Scientist: The target is a PIN domain nuclease from Bacillaceae: MNNRMIVDANVLLRIATGQPEEMASIAFQLFVSIQNKEIDKKLIVPTMVVAECCWVLKGVYQFDRFKVKDGLIKIFSLPFIELEESIVIEALENFANHNVDFIDAYLALKSVDTPLITWNAKHFKRLGCEFYSPAEILNIHG

The starting minibinder is: DDDDDDDDDDEEAAESFKALLSEVLIFQGEDGAVELLEELKSSRLRRLYRAMLRVKAKAEGETADPAEAAEATKEEMIEEIVEMAQ

Co-folded model of the target and the binder:
């Protein structure tokens, strides 16, 4: 029996922000019904949805990065939530702790055996991964 | 009919509920949590409250008083639930 559904960022954002109130209430009651096993569903969170949640919560709603990380990790700890990639948790922690975009933190974790090409040396130096600028690859600078 | 399996399911639901409320508290604060809890039916809220009290008592090495859950008003349950989730 396939009880899996993909959850969109806008559902998670309603529960996180409480706005608009009617949609937030419906989403909250859905999550309560699923946790109580009144509705048999497992909700899959794609990595791109996590990235959107981080961007909207930090950029649009102006939550500080530690609240974004703590709140999202709490959502993803729910027993009926399944992350597409488990490295998202570490990426969230690095996003907050190193003050970088979520995507930077995610890419750094993906780069363990594969170096990055980037212009953003500042963020990737904080993350401690192997990276090179396009100019370095071209050997234009010395 | 006494069914210990149902009690274990309720306690798992209570822990999940605390996690959900913890997220609400982080983003929306107590006012947001109260507003969402008011939208639950009193009977559902009371079942969750009873389960949360049982989990709390077990963690403290005690046995929950069933009268506490049975006699609380909705407003009292919400206040106590929010406190337990923090």
């Amino acid at each position: 029996m396939n009880n899996r559904m993909i959850v969109d960022a806008n559902v998670l954002l309603r529960i996180a922000t409480g706005q608009p109130e009617e949609m937030a209430s419906i989403a909250f009651q859905l999550f309560v019904s699923i946790q109580n096993k009144e509705i048999d569903k497992k909700l899959i969170v794609p990595t791109m949805v996590v990235a959107e949640c981080c961007w909207v919560l930090k950029g649009v709603y102006q939550f500080d990065r530690f609240k974004v990380k703590d709140g999202l990790i709490k959502i993803f700890s729910l027993p009926f939530i399944e992350l597409e990639e488990s490295i998202v948790i570490e990426a969230l922690e690095n996003f907050a702790n190193h003050n970088v975009d979520f995507i930077d933190a995610y890419l750094a974790l993906k780069s363990v055996d594969t170096p990055l090409i980037t212009w953003n040396a500042k963020h990737f130096k904080r993350l401690g991964c192997e990276f090179y600028s396009p100019a370095e690859i071209l050997n234009i600078h010395g | 009919d006494d069914d210990d399996d149902d009690d274990d399911d309720d306690e798992e639901a209570a822990e999940s509920f605390k996690a959900l409320l913890s997220e609400v508290l982080i983003f929306q604060g107590e006012d947001g949590a109260v507003e969402l809890l008011e939208e639950l039916k009193s009977s559902r809220l009371r079942r969750l409250y009873r389960a949360m009290l049982r989990v709390k008592a077990k963690a403290e090495g005690e046995t929950a008083d069933p009268a506490e859950a049975a006699e609380a008003t909705k407003e009292e349950m919400i206040e106590e639930i929010v406190e337990m989730a923090q």

All structures and binding effects here are computed predictions rather than measurements.

Can you tell me whether the binder mutations p.Glu23Gln, p.Ile26Val, p.Phe27Val and p.Gln28Met together damage the interface?

Colleague: Yes, predicted binding suffers badly. Binder Phe27 sits among target Ala16, Leu57, Phe63, Val68 and Gly71, a largely nonpolar pocket. In the variant the pose shifts, Val27 lies elsewhere and Val26 finds no stable partner. Vacating the pocket is a plausible cause, though no mutation is isolated. The start remains the running best.

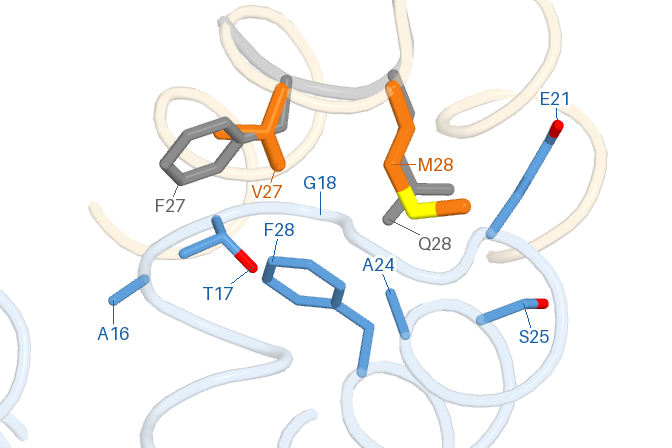
Binder p.Phe27Val and p.Gln28Met near target Ala16, Thr17 and Phe28, with the old binder overlaid on the new pose, old side chains gray, new ones orange and target residues blue. The close-ups each come from a single predicted structure, whose polar contacts are dashed; the text counts only contacts that most of the models share.

Scientist: Do p.Glu35Lys and p.Arg44Thr leave affinity intact?

Colleague: Predicted affinity actually increases, and both are carried forward. In the binder's second helix, Lys35 turns a like-charge encounter with target Glu21 into a salt bridge. In the third, Thr44 gives up arginine's bonds to target Ser33 and Glu38. Relieving the repulsion may outweigh that loss, but the credit can't be divided.

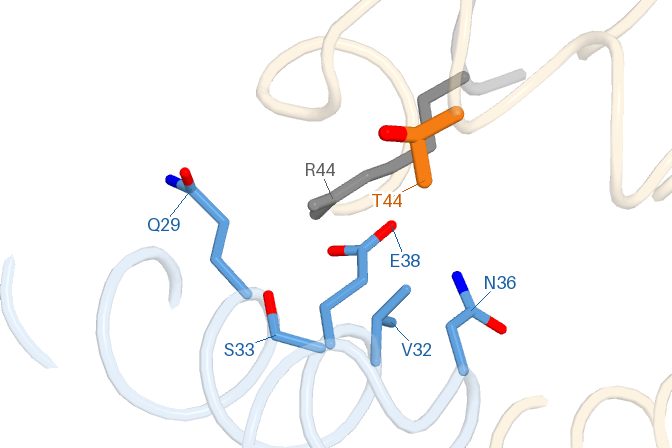
Binder p.Arg44Thr beside target Val32, Ser33 and Glu38.

Scientist: How does p.Glu23Ala affect the favourability of binding?

Colleague: It goes up in the prediction, so Ala23 joins the running best. This first-helix glutamate lay against target Gly71 and Ile75, and alanine keeps the Ile75 contact. A methyl group probably suits that nonpolar spot better than a charge that prefers water.

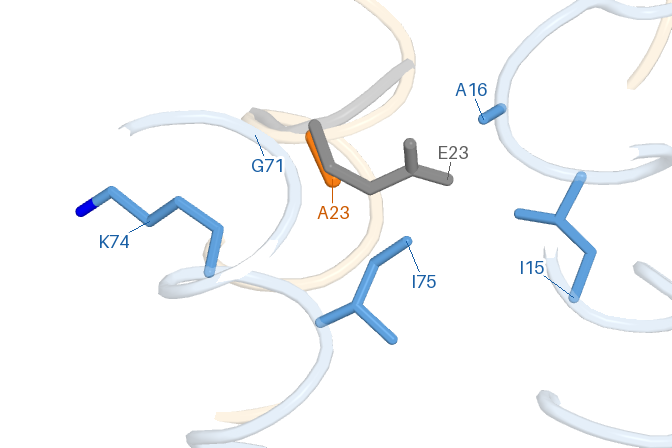
Binder p.Glu23Ala near target Gly71, Lys74 and Ile75.

Scientist: Is p.Arg47Gly bad news for binding?

Colleague: No, the predicted news is neutral. The binder's third helix loses a salt bridge to target Glu38, which suggests that pairing adds little. The running best keeps Arg47.

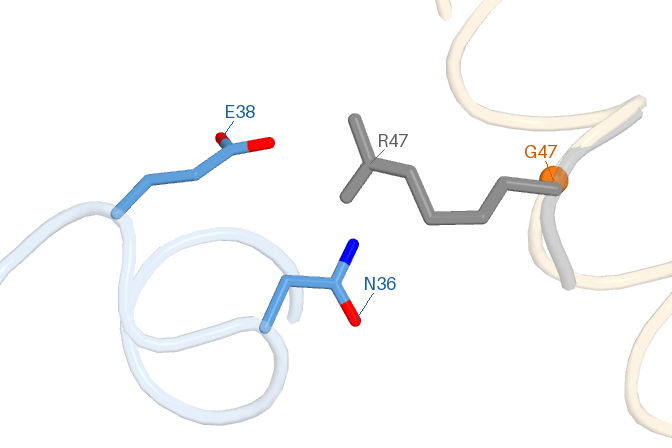
Binder p.Arg47Gly near target Asn36 and Glu38.

Scientist: Is the p.Leu36Trp variant predicted to be the better binder?

Colleague: No, it is predicted worse, so leucine stays. From the second helix, Leu36 rests on target Ala24 and Phe28. Tryptophan also reaches target Gly18, Glu21 and Ser25, but binder Leu37 loses target Phe28 and binder Leu40 loses target Gln29. The double ring may gain its contacts by unsettling its neighbours.

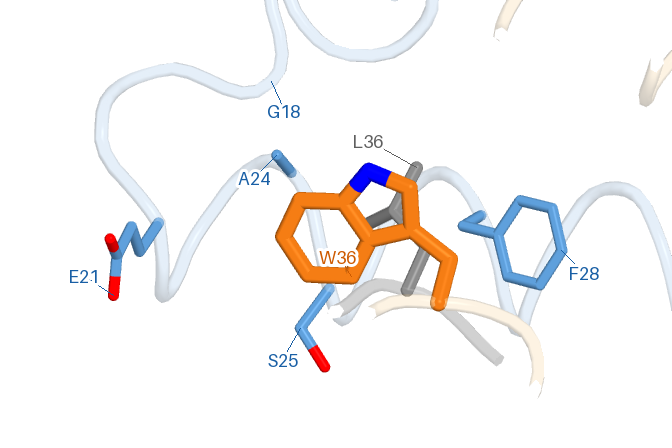
Binder p.Leu36Trp near target Glu21, Ala24, Ser25 and Phe28.

Scientist: How does binding shift, if at all, with p.Ser16Asn, p.Val24Leu, p.Phe27Glu and p.Glu39Phe?

Colleague: Predicted binding shifts far downward, and the variant is dropped. It can't be placed reliably, so its contacts are unknown. Previously, binder Ser16 met target Gln35 and Pro79, Val24 grazed target Ile15 and Phe28, and Glu39 met target Ser25. Replacing the binder's pocket-filling Phe27 with a charge is the likeliest culprit, though unproven.

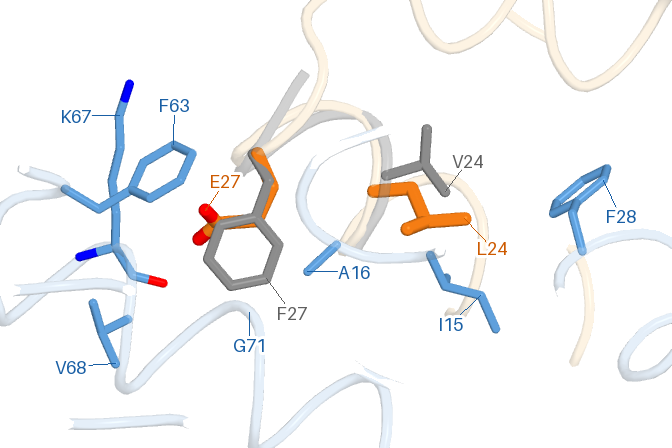
Binder p.Phe27Glu and p.Val24Leu, overlaid on the earlier pose, near target Ile15, Phe28, Phe63 and Val68.

Scientist: Do p.Ala19Trp, p.Lys35Tyr, p.Glu39Ser and p.Leu40Gln damage the interface?

Colleague: Yes, binding is expected to suffer, and none is kept. Binder Trp19 leans on target Lys74, and Ser39 trades target Ser25 for a backbone hydrogen bond with Gln29. Binder Tyr35 touches target Glu21 without the salt bridge, while Gln40, in a binder loop, keeps leucine's contacts with target Phe28, Gln29 and Val32. The lost charge pair or an amide on that oily surface could be responsible.

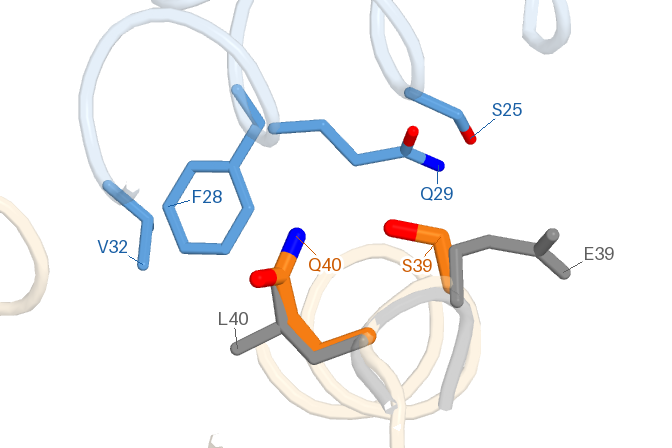
Binder p.Leu40Gln and p.Glu39Ser near target Ser25, Phe28, Gln29 and Val32.

Scientist: Do p.Phe17Lys, p.Gln28Ile, p.Leu36Tyr and p.Leu40Val leave affinity intact?

Colleague: Yes, computed affinity is about the same, and the running best stands. Binder Lys17 keeps a backbone hydrogen bond with target Gln35. Ile28 loses hydrogen bonds to the target backbone at Ile15 and Ala16, while Tyr36 makes new ones at target Arg14 and Ile15. The shorter Val40 reaches only target Phe28. Gains and losses may cancel.

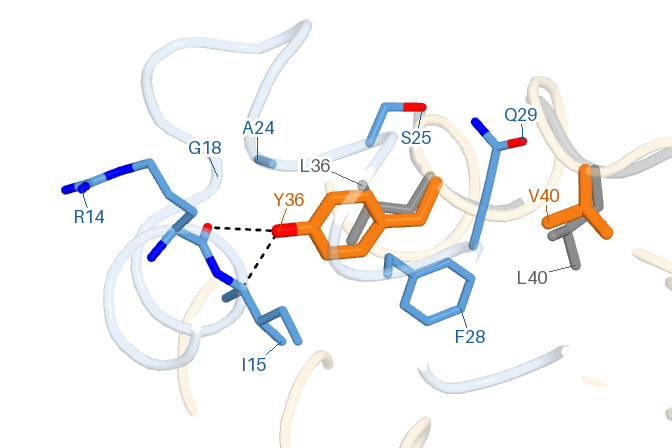
Binder p.Leu36Tyr and p.Leu40Val near target Arg14, Ile15, Phe28 and Gln29.

Scientist: How is the favourability of binding affected by p.Phe17His?

Colleague: It is essentially unaffected in the prediction, so the running best is unchanged. Either residue makes the backbone hydrogen bond from the first helix to target Gln35, which evidently doesn't need a particular side chain.

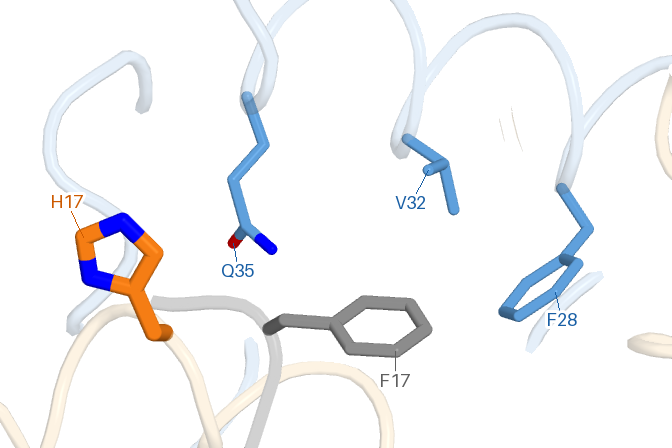
Binder p.Phe17His near target Phe28, Val32 and Gln35.

Scientist: Are p.Phe27Arg and p.Arg47Ile bad news?

Colleague: Yes, predicted binding suffers severely, no dependable pose emerges, and neither is kept. Isoleucine can't form the salt bridge to target Glu38, but glycine lost that harmlessly. Suspicion therefore falls on binder Arg27, a charge where the target offers a nonpolar pocket.

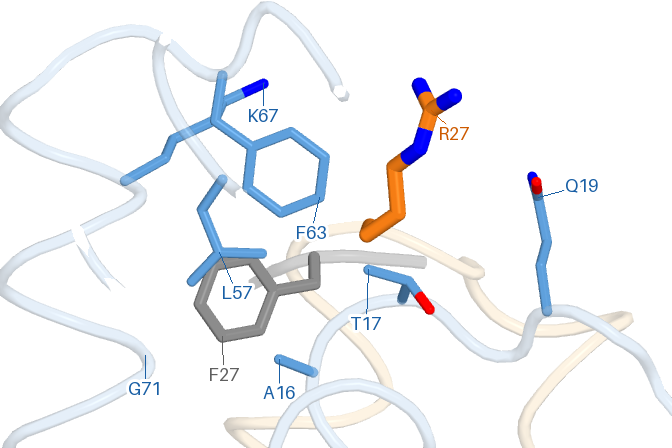
Binder p.Phe27Arg with target Ala16, Leu57, Phe63 and Gly71.

Scientist: Is the variant with p.Asp5Leu, p.Phe17His, p.Arg47Asn and p.Leu48Met predicted to be the better binder?

Colleague: Yes, it is predicted better, and all four enter the running best. Binder His17 now hydrogen-bonds to target Gln35 and Asn36, and Asn47 replaces the salt bridge to target Glu38 with a hydrogen bond. Met48 settles against target Val32, which leucine only brushed. Binder position 5 makes no lasting contact either way. Since His17 alone was neutral, the gain seems to need the other mutations, singly or in combination.

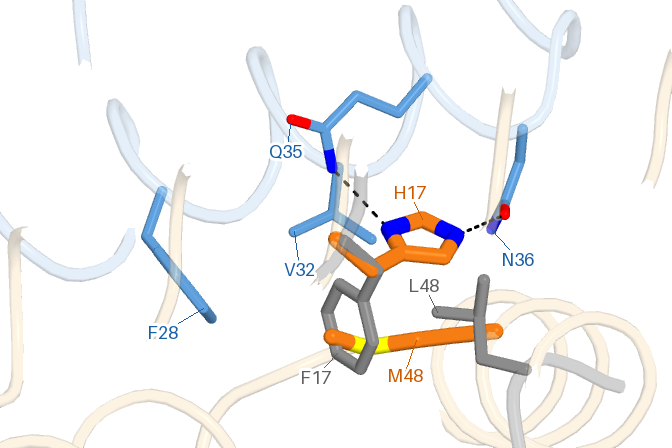
Binder p.Phe17His and p.Leu48Met near target Val32, Gln35 and Asn36.

Scientist: Could you tell me how binding shifts with p.Ser22Phe?

Colleague: Predicted binding doesn't shift appreciably, and serine stays. Both residues lie against target Lys74 from the first helix, and the ring finds no additional partner.

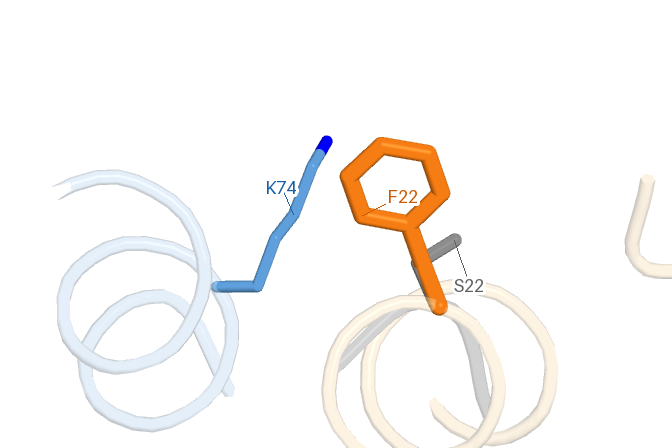
Binder p.Ser22Phe beside target Lys74.

Scientist: Do p.Leu20Lys and p.Lys41Asn damage the interface?

Colleague: Yes, modelled binding suffers greatly, and both are discarded. In the binder's loop, Asn41 keeps lysine's contacts with target Gln29. Lys20 lies where leucine did, against target Phe28, Phe31 and Leu78, and burying a charge there is probably costly. Binder Glu12 also loses its salt bridge to target Lys37, and His17 its hydrogen bond to target Gln35.

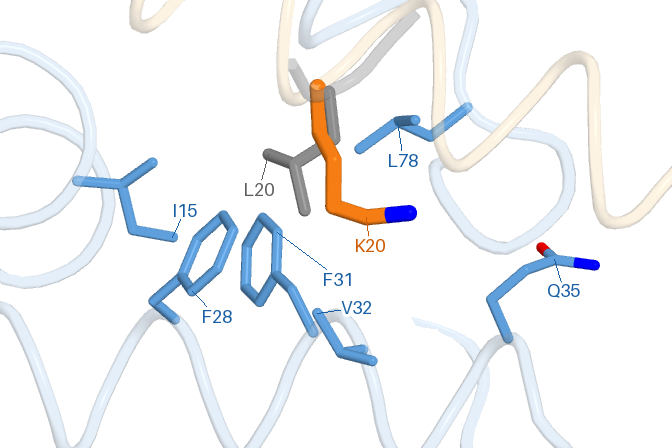
Binder p.Leu20Lys among target Phe28, Phe31, Val32 and Leu78.

Scientist: Do p.His17Asn and p.Met48Tyr leave affinity intact?

Colleague: No, predicted affinity drops, so the running best stands. Binder Asn17 still hydrogen-bonds to target Gln35 but loses Asn36, while Tyr48 meets target Val32 as methionine did. The bridge from binder Glu12 to target Lys37 also goes. A thinner polar network may explain it, but either mutation could be at fault.

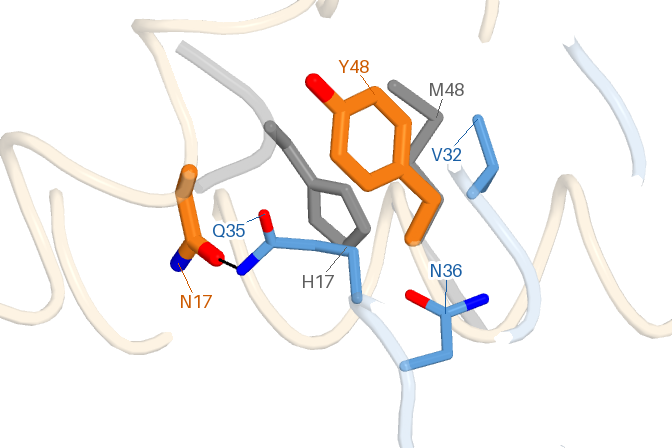
Binder p.His17Asn and p.Met48Tyr near target Val32, Gln35 and Asn36.

Scientist: How do p.Ile26His and p.Asn47Asp affect the favourability of binding?

Colleague: It is predicted to stay about level, and neither is adopted. Binder His26 keeps isoleucine's packing against target Lys67, Asp70 and Gly71 and adds hydrogen bonds to the target backbone. Asp47 swaps a hydrogen bond with target Glu38 for a nearby like charge, perhaps offsetting any benefit.

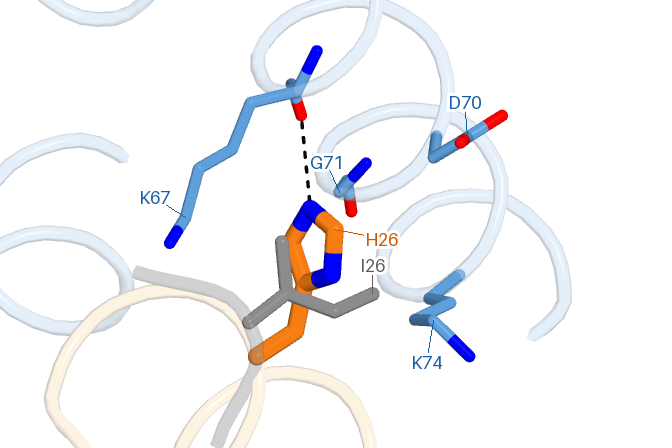
Binder p.Ile26His near target Lys67, Asp70, Gly71 and Lys74.

Scientist: Is p.Gln28Arg bad news for binding?

Colleague: No, the prediction is neutral, and glutamine stays. Arginine still lies against target Ala16 and Thr17 and reaches Gly18, but loses the hydrogen bonds to the target backbone, which seem replaceable.

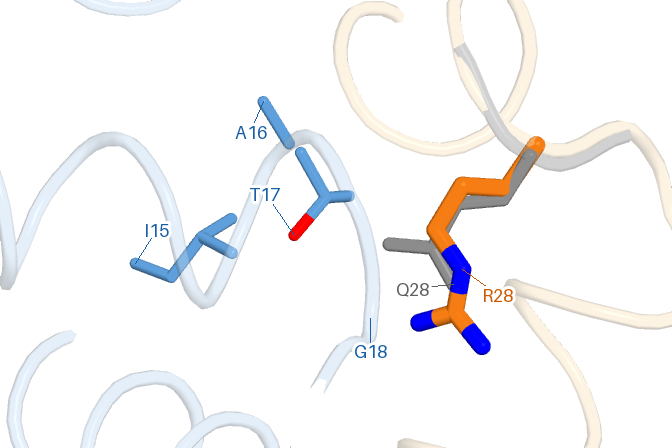
Binder p.Gln28Arg near target Ile15, Ala16, Thr17 and Gly18.

Scientist: Which design is best overall?

Colleague: The one carrying p.Asp5Leu, p.Phe17His, p.Glu23Ala, p.Glu35Lys, p.Arg44Thr, p.Arg47Asn and p.Leu48Met. It has a confidently modelled interface and is predicted to bind far better than the start: DDDDLDDDDDEEAAESHKALLSAVLIFQGEDGAVKLLEELKSSTLRNMYRAMLRVKAKAEGETADPAEAAEATKEEMIEEIVEMAQ

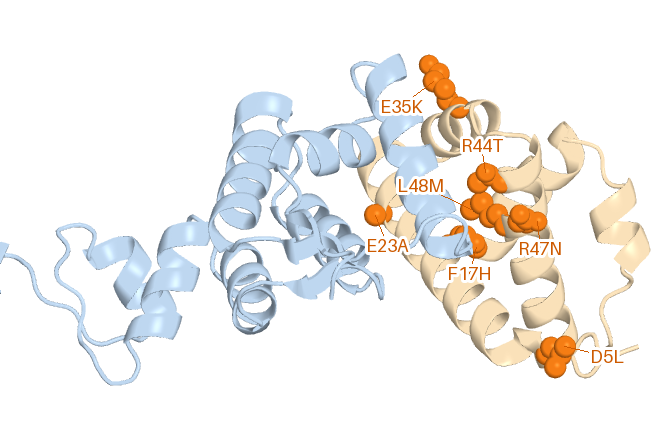
The whole final complex, with the target pale blue, the binder pale orange and side chains that differ from the start as orange spheres.

Scientist: So what does this target want from a binder?

Colleague: The predictions favour hydrophobic anchors on the first helix: binder Phe27 in the pocket around target Leu57, Phe63 and Val68, and binder Leu20 against target Phe28, Phe31 and Leu78. Every variant replacing either fares far worse, although each carries other mutations too.

Around those, they favour a small, uncharged residue at binder position 23, leucines at 36 and 40 over target Phe28, and a positive charge at 35 facing target Glu21. Binder His17, Asn47 and Met48 are supported as part of a group, offering hydrogen bonds to target Gln35, Asn36 and Glu38 and packing against Val32. Binder positions 22 and 28 look tolerant.

They argue against charging the anchors, placing acids near target Glu21 or Ile75, and using tryptophan at binder position 36, where extra contact comes with weaker predicted binding.